# Reading a minibinder interface, swap by swap

The starting design is an 84-residue helical minibinder that rests its second and fourth helices on the strands and loops of its target, a glyoxalase/bleomycin resistance/dioxygenase family protein from Actinomycetes.

Target: MSTTFIGITYDARDAERVARFWGAVLGRRVADGASTEHATVLAADPDGGGPRISFHQVPESKTVKNRLHIDLMSTDPARELERILGLGATIVAEQSVGDLRWTTLADPEGNEFDLIAGLA

Starting design: DDDDDDDDEAISEEAVEDLLRRFRDLLKGAAKGEFDEEEIRELLREFVKKVKHSKNRLYHKVLRILEAMADLVMRRAEEAEAEQ

Predicted structure:
Amino acid sequence: MSTTFIGITYDARDAERVARFWGAVLGRRVADGASTEHATVLAADPDGGGPRISFHQVPESKTVKNRLHIDLMSTDPARELERILGLGATIVAEQSVGDLRWTTLADPEGNEFDLIAGLA
Amino acid sequence: DDDDDDDDEAISEEAVEDLLRRFRDLLKGAAKGEFDEEEIRELLREFVKKVKHSKNRLYHKVLRILEAMADLVMRRAEEAEAEQ
């Protein structure tokens, strides 16, 4: 097989802004040369750190819910929620089933993602 | 996988909470080296069976979260054994 999964690309109005948001959230570097037109969050390393995430400028704003979510999990969700809000995320919803809790957030471009409270 | 139509009744919140408690207990045991992969898989199969016809999107999200947690625990247990 000669096909390789090399990353995910999002459209954005300001690629650099949202790339720097995700770099800070994930603790990963933003590639040199980031601009409004294009930016990339580099993979942390070649194993399980997750793929490159790139952003490409488009003129349109997001108008409907995304059909793709990033899922994050933390054992200290209250601290992480405060940190991620401070980076520019907004809360979309807070959810619970039993003692399992997660918060749906939006990044600076309005892309939804979840911060999930770990059970242990 | 064998489906049982008798189990497609509306799942109660209490049943979901019971499954979550049992899952949490398995994860705590795994952290102490009492990991049983087949028991975790059986619990996930039970969850799938109970929620497969549910229109409650939150229960489907719960299933995905539990699958992800199980994967993380299994990987960490394998890594700990390999380093011994």

The binder's L20, L58, V62 and I65 cover a hydrophobic patch formed by target V97, L100 and W102. Alongside them, binder R24 and K61 pair with target aspartates.

Every structure and outcome here is a computational model's view of the interface, not a laboratory measurement. Each variant swaps binder residues in the reference, the best design so far, and its swaps carry forward only if predicted binding improves.

## 1. F23L, M69V

Binder M69 lies against target M73, G118 and L119, while F23 grazes L119. Predicted binding is much weaker after these swaps. V69 reaches only L119 and L23 has no steady contact, suggesting that the shorter side chains leave this edge poorly covered.

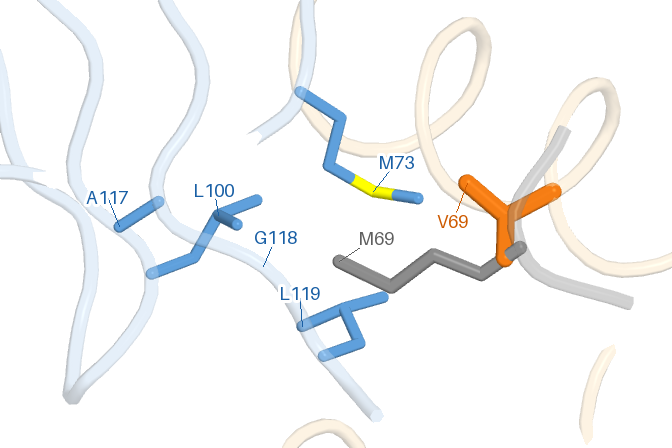
M69V near target M73, G118 and L119, with the old side chain gray, the new one orange and target residues blue. These views use one predicted model apiece and draw its polar contacts as dashes; a bond that most other predictions lack is treated as absent in the text.

## 2. Y59L, V62W

On helix 4, V62 sits among target V97, L100 and W102, and Y59 leans on V97. The pair is predicted to impair binding severely. The binder can no longer be placed confidently, perhaps because tryptophan is too bulky for valine's space.

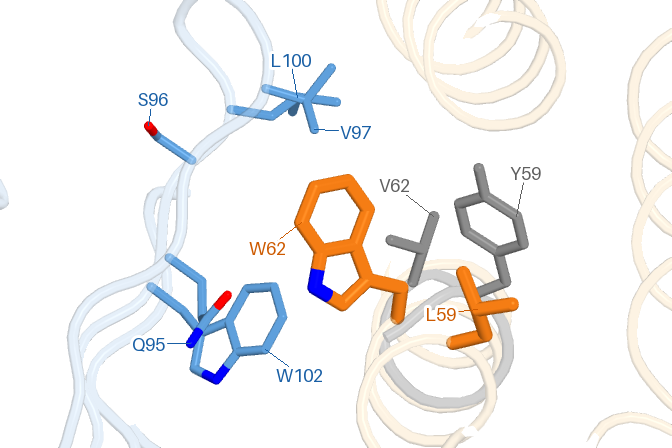
V62W and Y59L beside target V97, L100 and W102.

## 3. L58A, V62I

Binder L58 covers target Q95, V97 and W102, a helical turn from V62. Predicted binding is weaker. I62 keeps valine's partners, but A58 reaches only W102, so lost packing at 58 is a plausible cause, although isoleucine's extra bulk may contribute.

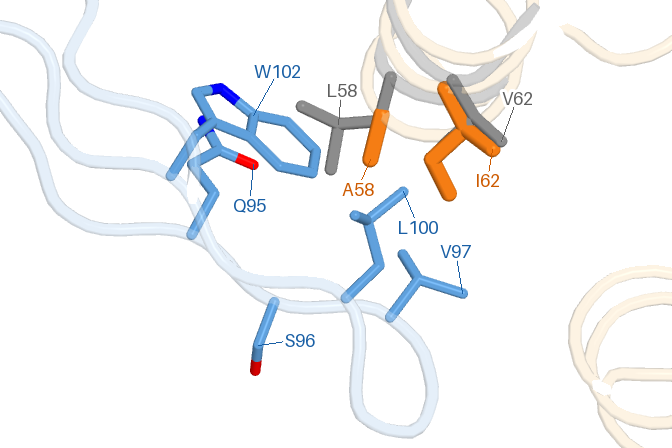
V62I and L58A with target Q95, V97, L100 and W102.

## 4. R24N, K61H, V62L, M69Q

Binder R24 forms a salt bridge with target D99, as K61 does with target D71 and D114; V62 and M69 supply nonpolar packing. Predicted binding weakens sharply. The salt bridges disappear and L62 misses W102. Hydrogen bonds from H61 to target W102 and D114, and from Q69 to the target's A117 backbone, apparently cannot compensate.

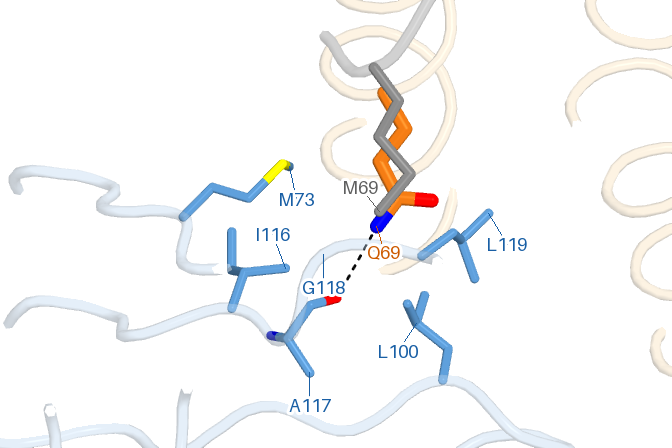
M69Q near target M73, A117 and L119.

## 5. L19I, L58Q, V62T, E78A

Binder L58 and V62 face the hydrophobic patch, whereas L19 and E78 have no steady target partner. Predicted binding is about the same. Q58 hydrogen-bonds to target Q95 and still meets W102, while T62 retains only L100. The new bond may offset the lost packing.

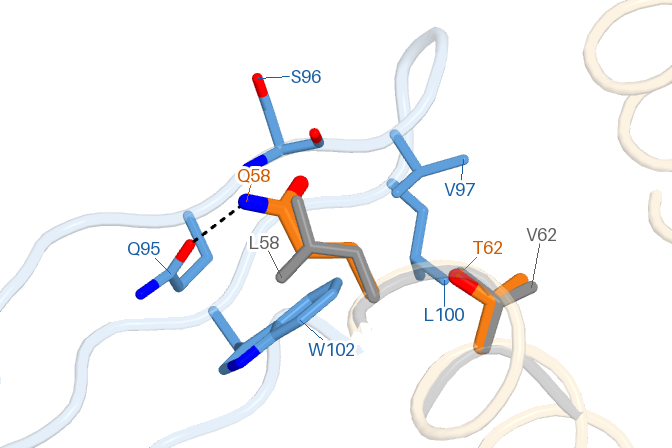
L58Q and V62T with target Q95, V97, L100 and W102.

## 6. E17N, R24Y, L58W, K61R

Binder E17 and R24 meet the target loop at G98 and D99, while L58 and K61 share target W102. These swaps are predicted to impair binding. R61 preserves lysine's salt bridges and N17 hydrogen-bonds to the D99 backbone. The likely costs lie elsewhere: Y24 loses the D99 salt bridge, W58 misses V97, and binder M69 leaves target G118 and L119.

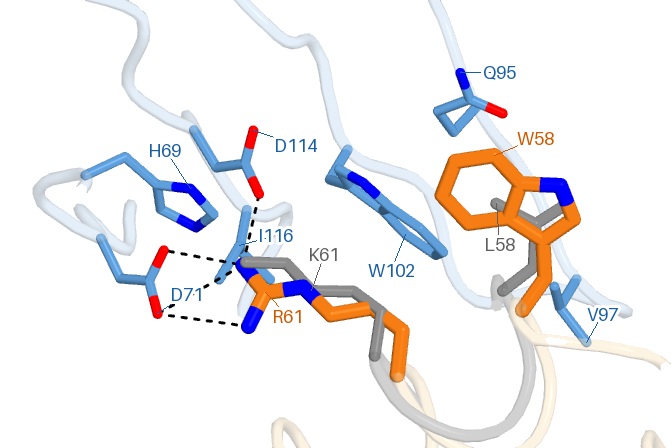
K61R and L58W near target D71, Q95, W102 and D114.

## 7. V16I, L20V, V62F, L66M

Binder L20 and V62 share target V97 and L100; V16 and L66 only brush the target. The result is much weaker predicted binding. F62 keeps valine's partners, but V20 loses L100 and binder L58 loses V97. A larger ring beside a shortened side chain may make the packing uneven.

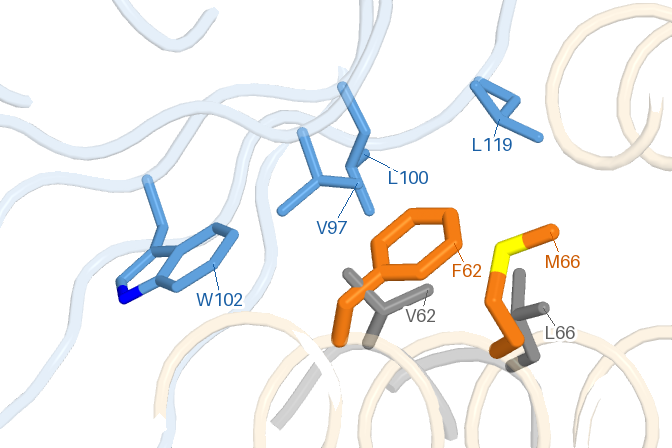
V62F and L66M beside target V97, L100, W102 and L119.

## 8. R24N, L58Q

Binder R24 pairs with target D99 and rests on L119, while L58 covers Q95, V97 and W102. Predicted binding is essentially unchanged. N24 loses the salt bridge, and Q58 hydrogen-bonds to Q95 while keeping V97 and W102. Either the effects cancel or neither matters much here.

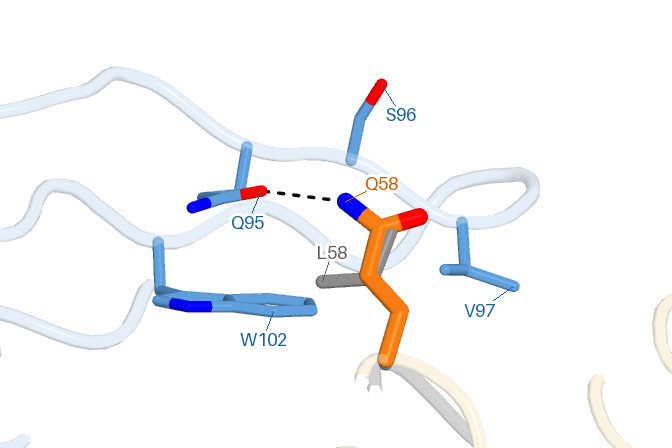
L58Q with target Q95, V97 and W102.

## 9. E17A, L20F, Y59F, K61P

Binder E17, L20 and Y59 line the target stretch from V97 to L100, and K61 pairs with target D71 and D114. Predicted binding is weaker. F20 shifts toward D99, A17 only grazes the target and F59 loses steady contact. Proline removes the charge and probably strains helix 4, though binder R64 takes over the aspartates, which may soften the loss.

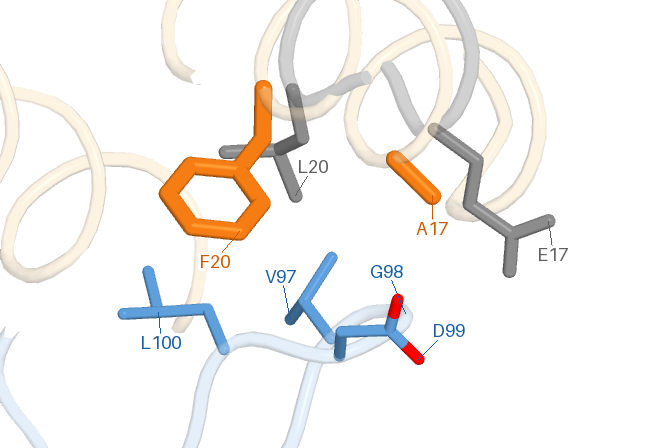
L20F and E17A along target V97, G98, D99 and L100.

## 10. L20I, R24K, L27V, R57E

Binder L20 contacts target V97 and L100, and R24 contacts D99 and L119. L27 skims L119, and R57 has no steady partner. Predicted binding is stronger, and this variant becomes the reference. I20 and K24 keep the old partners, while binder F23 settles onto L119 and M69 leaves target G118. Helix 2 may fit more snugly, but no single swap can take the credit.

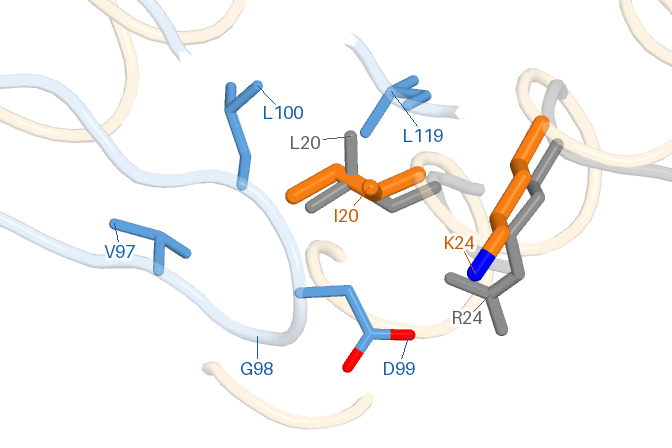
L20I and R24K near target V97, D99, L100 and L119.

## 11. L58Q, V62T

In the new reference, L58 touches target Q95 and W102, and V62 touches V97, L100 and W102. The swaps are predicted to impair binding. Q58 hydrogen-bonds to Q95, but T62 keeps only L100, probably thinning the hydrophobic core. Variant 5 tolerated this pair, so its cost seems to depend on the surrounding sequence.

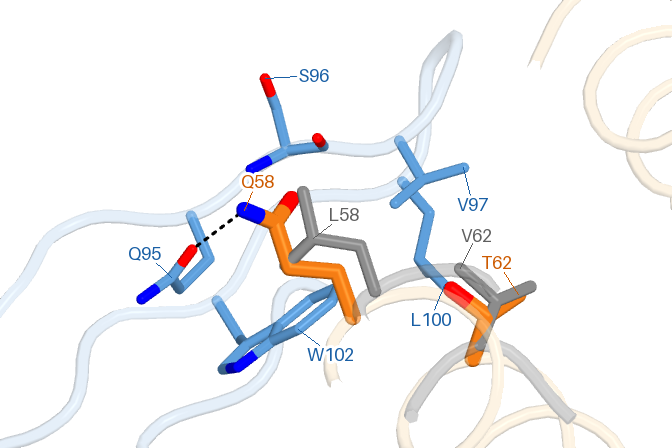
L58Q and V62T beside target Q95, V97, L100 and W102.

## 12. V16N, I65M

Binder I65 nestles against target L100, W102 and I116, while V16 grazes V97. Predicted binding falls steeply, and no reliable pose emerges. Flexible methionine may fill the site less well than branched isoleucine, or polar N16 may unsettle helix 2.

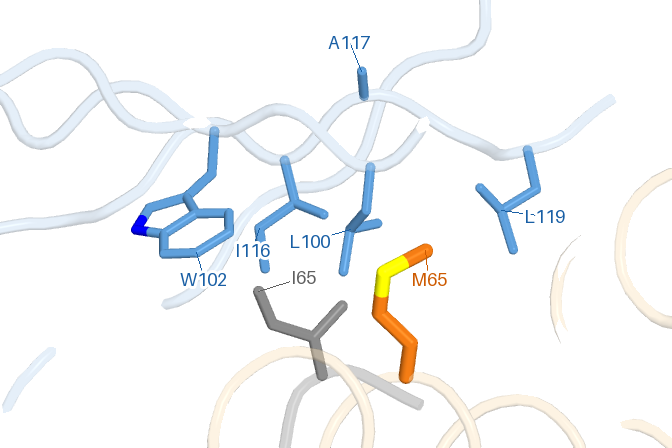
I65M, overlaid on the reference pose, with target L100, W102 and I116.

## 13. E13R, E39A

Neither E13 on helix 2 nor E39 on helix 3 contacts the target steadily. These swaps are predicted to improve binding, and both join the reference. The new residues also lack steady contacts, though binder K24 now packs against target D99 and L58 leaves Q95. The contacts do not clearly explain the gain; a less negative binder may suit this acidic target.

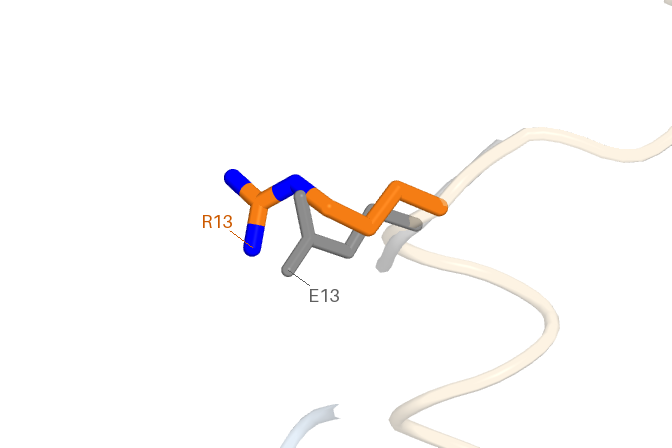
E13R, with no target residue close enough to draw.

## 14. A31N, L72V

Binder A31 has no steady partner, and L72 lightly touches target M73. Predicted binding holds about level. N31 brushes target A120 and V72 still skims M73, so both positions appear peripheral.

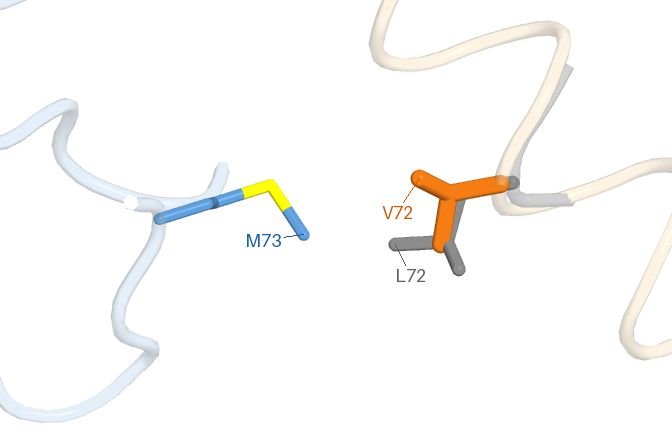
L72V beside target M73.

## 15. F23I, K28S, V62N, L66I

Binder F23 rests on target L119, which K28 and L66 only graze, and V62 occupies the hydrophobic patch. Predicted binding is far weaker, with the binder's placement uncertain. Burying asparagine's polar amide at 62 is a plausible cause, as is losing the ring at 23.

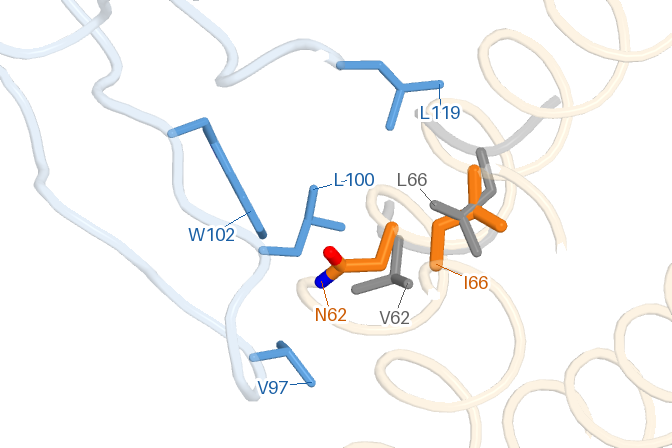
V62N and L66I with target V97, L100, W102 and L119.

## 16. F23Q, V27A

Binder F23 covers target L119, and V27 just reaches A120. Replacing both is predicted to impair binding. Q23 makes no steady contact and binder K24 loses its packing against target D99, although K61 gains a salt bridge to target D71. Nonpolar bulk near L119 probably helps seat helix 2.

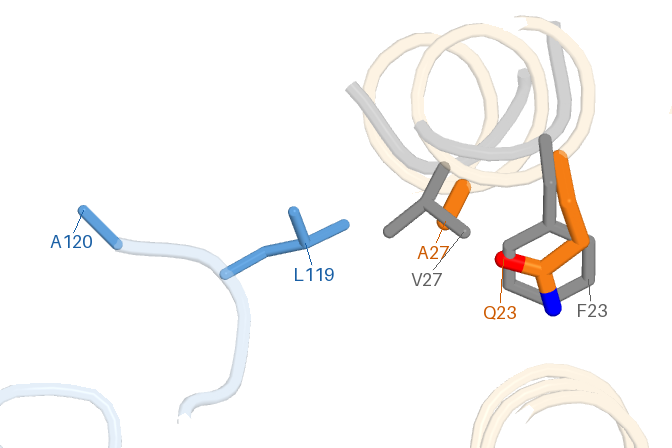
F23Q and V27A near target L119 and A120.

## 17. I20V, K24E

Binder I20 lies on target V97 and L100, while K24 pairs with D99. Predicted binding weakens. V20 hardly reaches its partners, and E24 puts a negative charge beside D99. Looser packing and repulsion could both contribute.

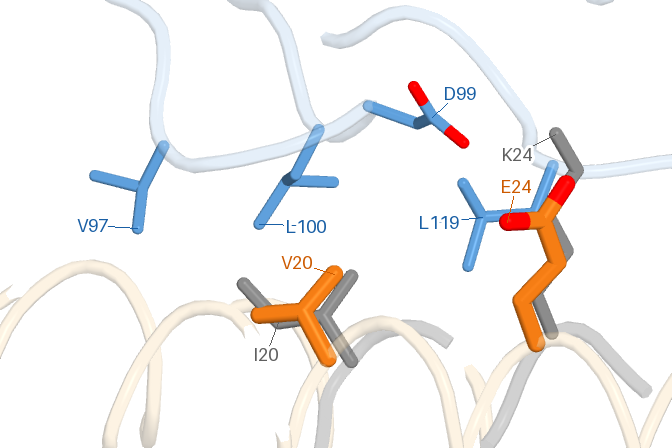
K24E and I20V with target V97, D99, L100 and L119.

## 18. E17R, K61V

Binder E17 contacts target V97 and G98. K61 hydrogen-bonds to target H69, pairs with D114 and lies along W102. This variant has much weaker predicted binding. R17 keeps only G98 and V61 only W102. Binder R64 picks up D114, but apparently cannot make up for the losses.

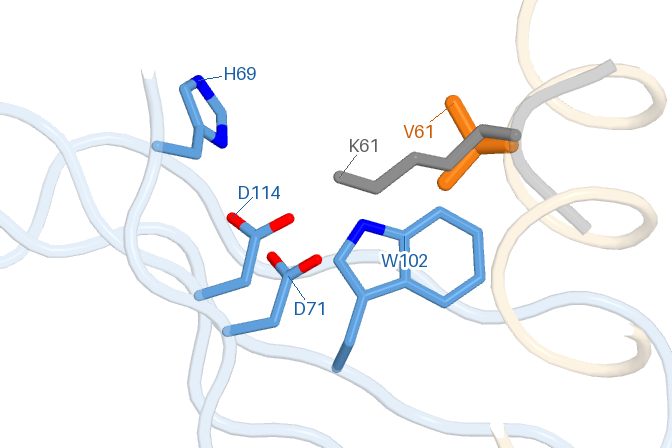
K61V among target H69, D71, W102 and D114.

## 19. E17R, I20T

Together, binder E17 and I20 cover target V97, G98 and L100. The swaps are predicted to impair binding. T20 keeps L100 and hydrogen-bonds to the target's D99 backbone, but both new residues miss V97, and binder K24 loses its salt bridge. Those losses probably outweigh the new bond.

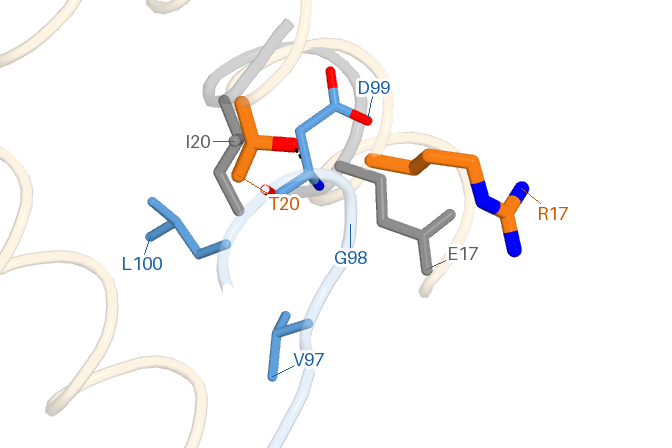
I20T and E17R along target V97, G98, D99 and L100.

## What this target wants

The best design is variant 13, which carries E13R, L20I, R24K, L27V, E39A and R57E. Its predicted binding is much stronger than the starting design's, and its interface is modelled confidently.

Final design: DDDDDDDDEAISREAVEDLIRRFKDLVKGAAKGEFDEEAIRELLREFVKKVKHSKNELYHKVLRILEAMADLVMRRAEEAEAEQ

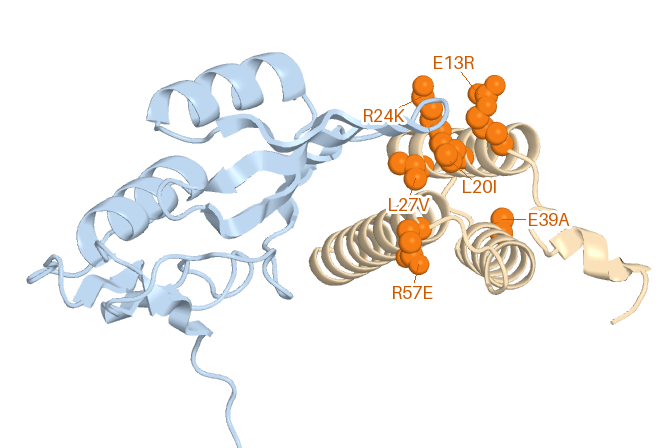
The final complex, with the target pale blue, the binder pale orange and side chains that differ from the start as orange spheres.

The predictions favor closely fitted aliphatic side chains over target V97, L100, W102 and I116, supplied by binder I20, L58, V62 and I65. Position 58 sometimes accepts glutamine. Binder F23 and M69 add larger nonpolar groups around target L119, and E17 rests against target V97 and G98.

At the rim, they favor positive charges facing target aspartates, with binder K24 at D99 and K61 at D114, and possibly less negative charge away from the interface.

Because the swaps came in groups, each warning is an inference. The predictions argue against bulky or strongly polar residues at binder position 62, smaller side chains at 20, 23 and 69, a negative charge at 24, and removing the positive charge at 61.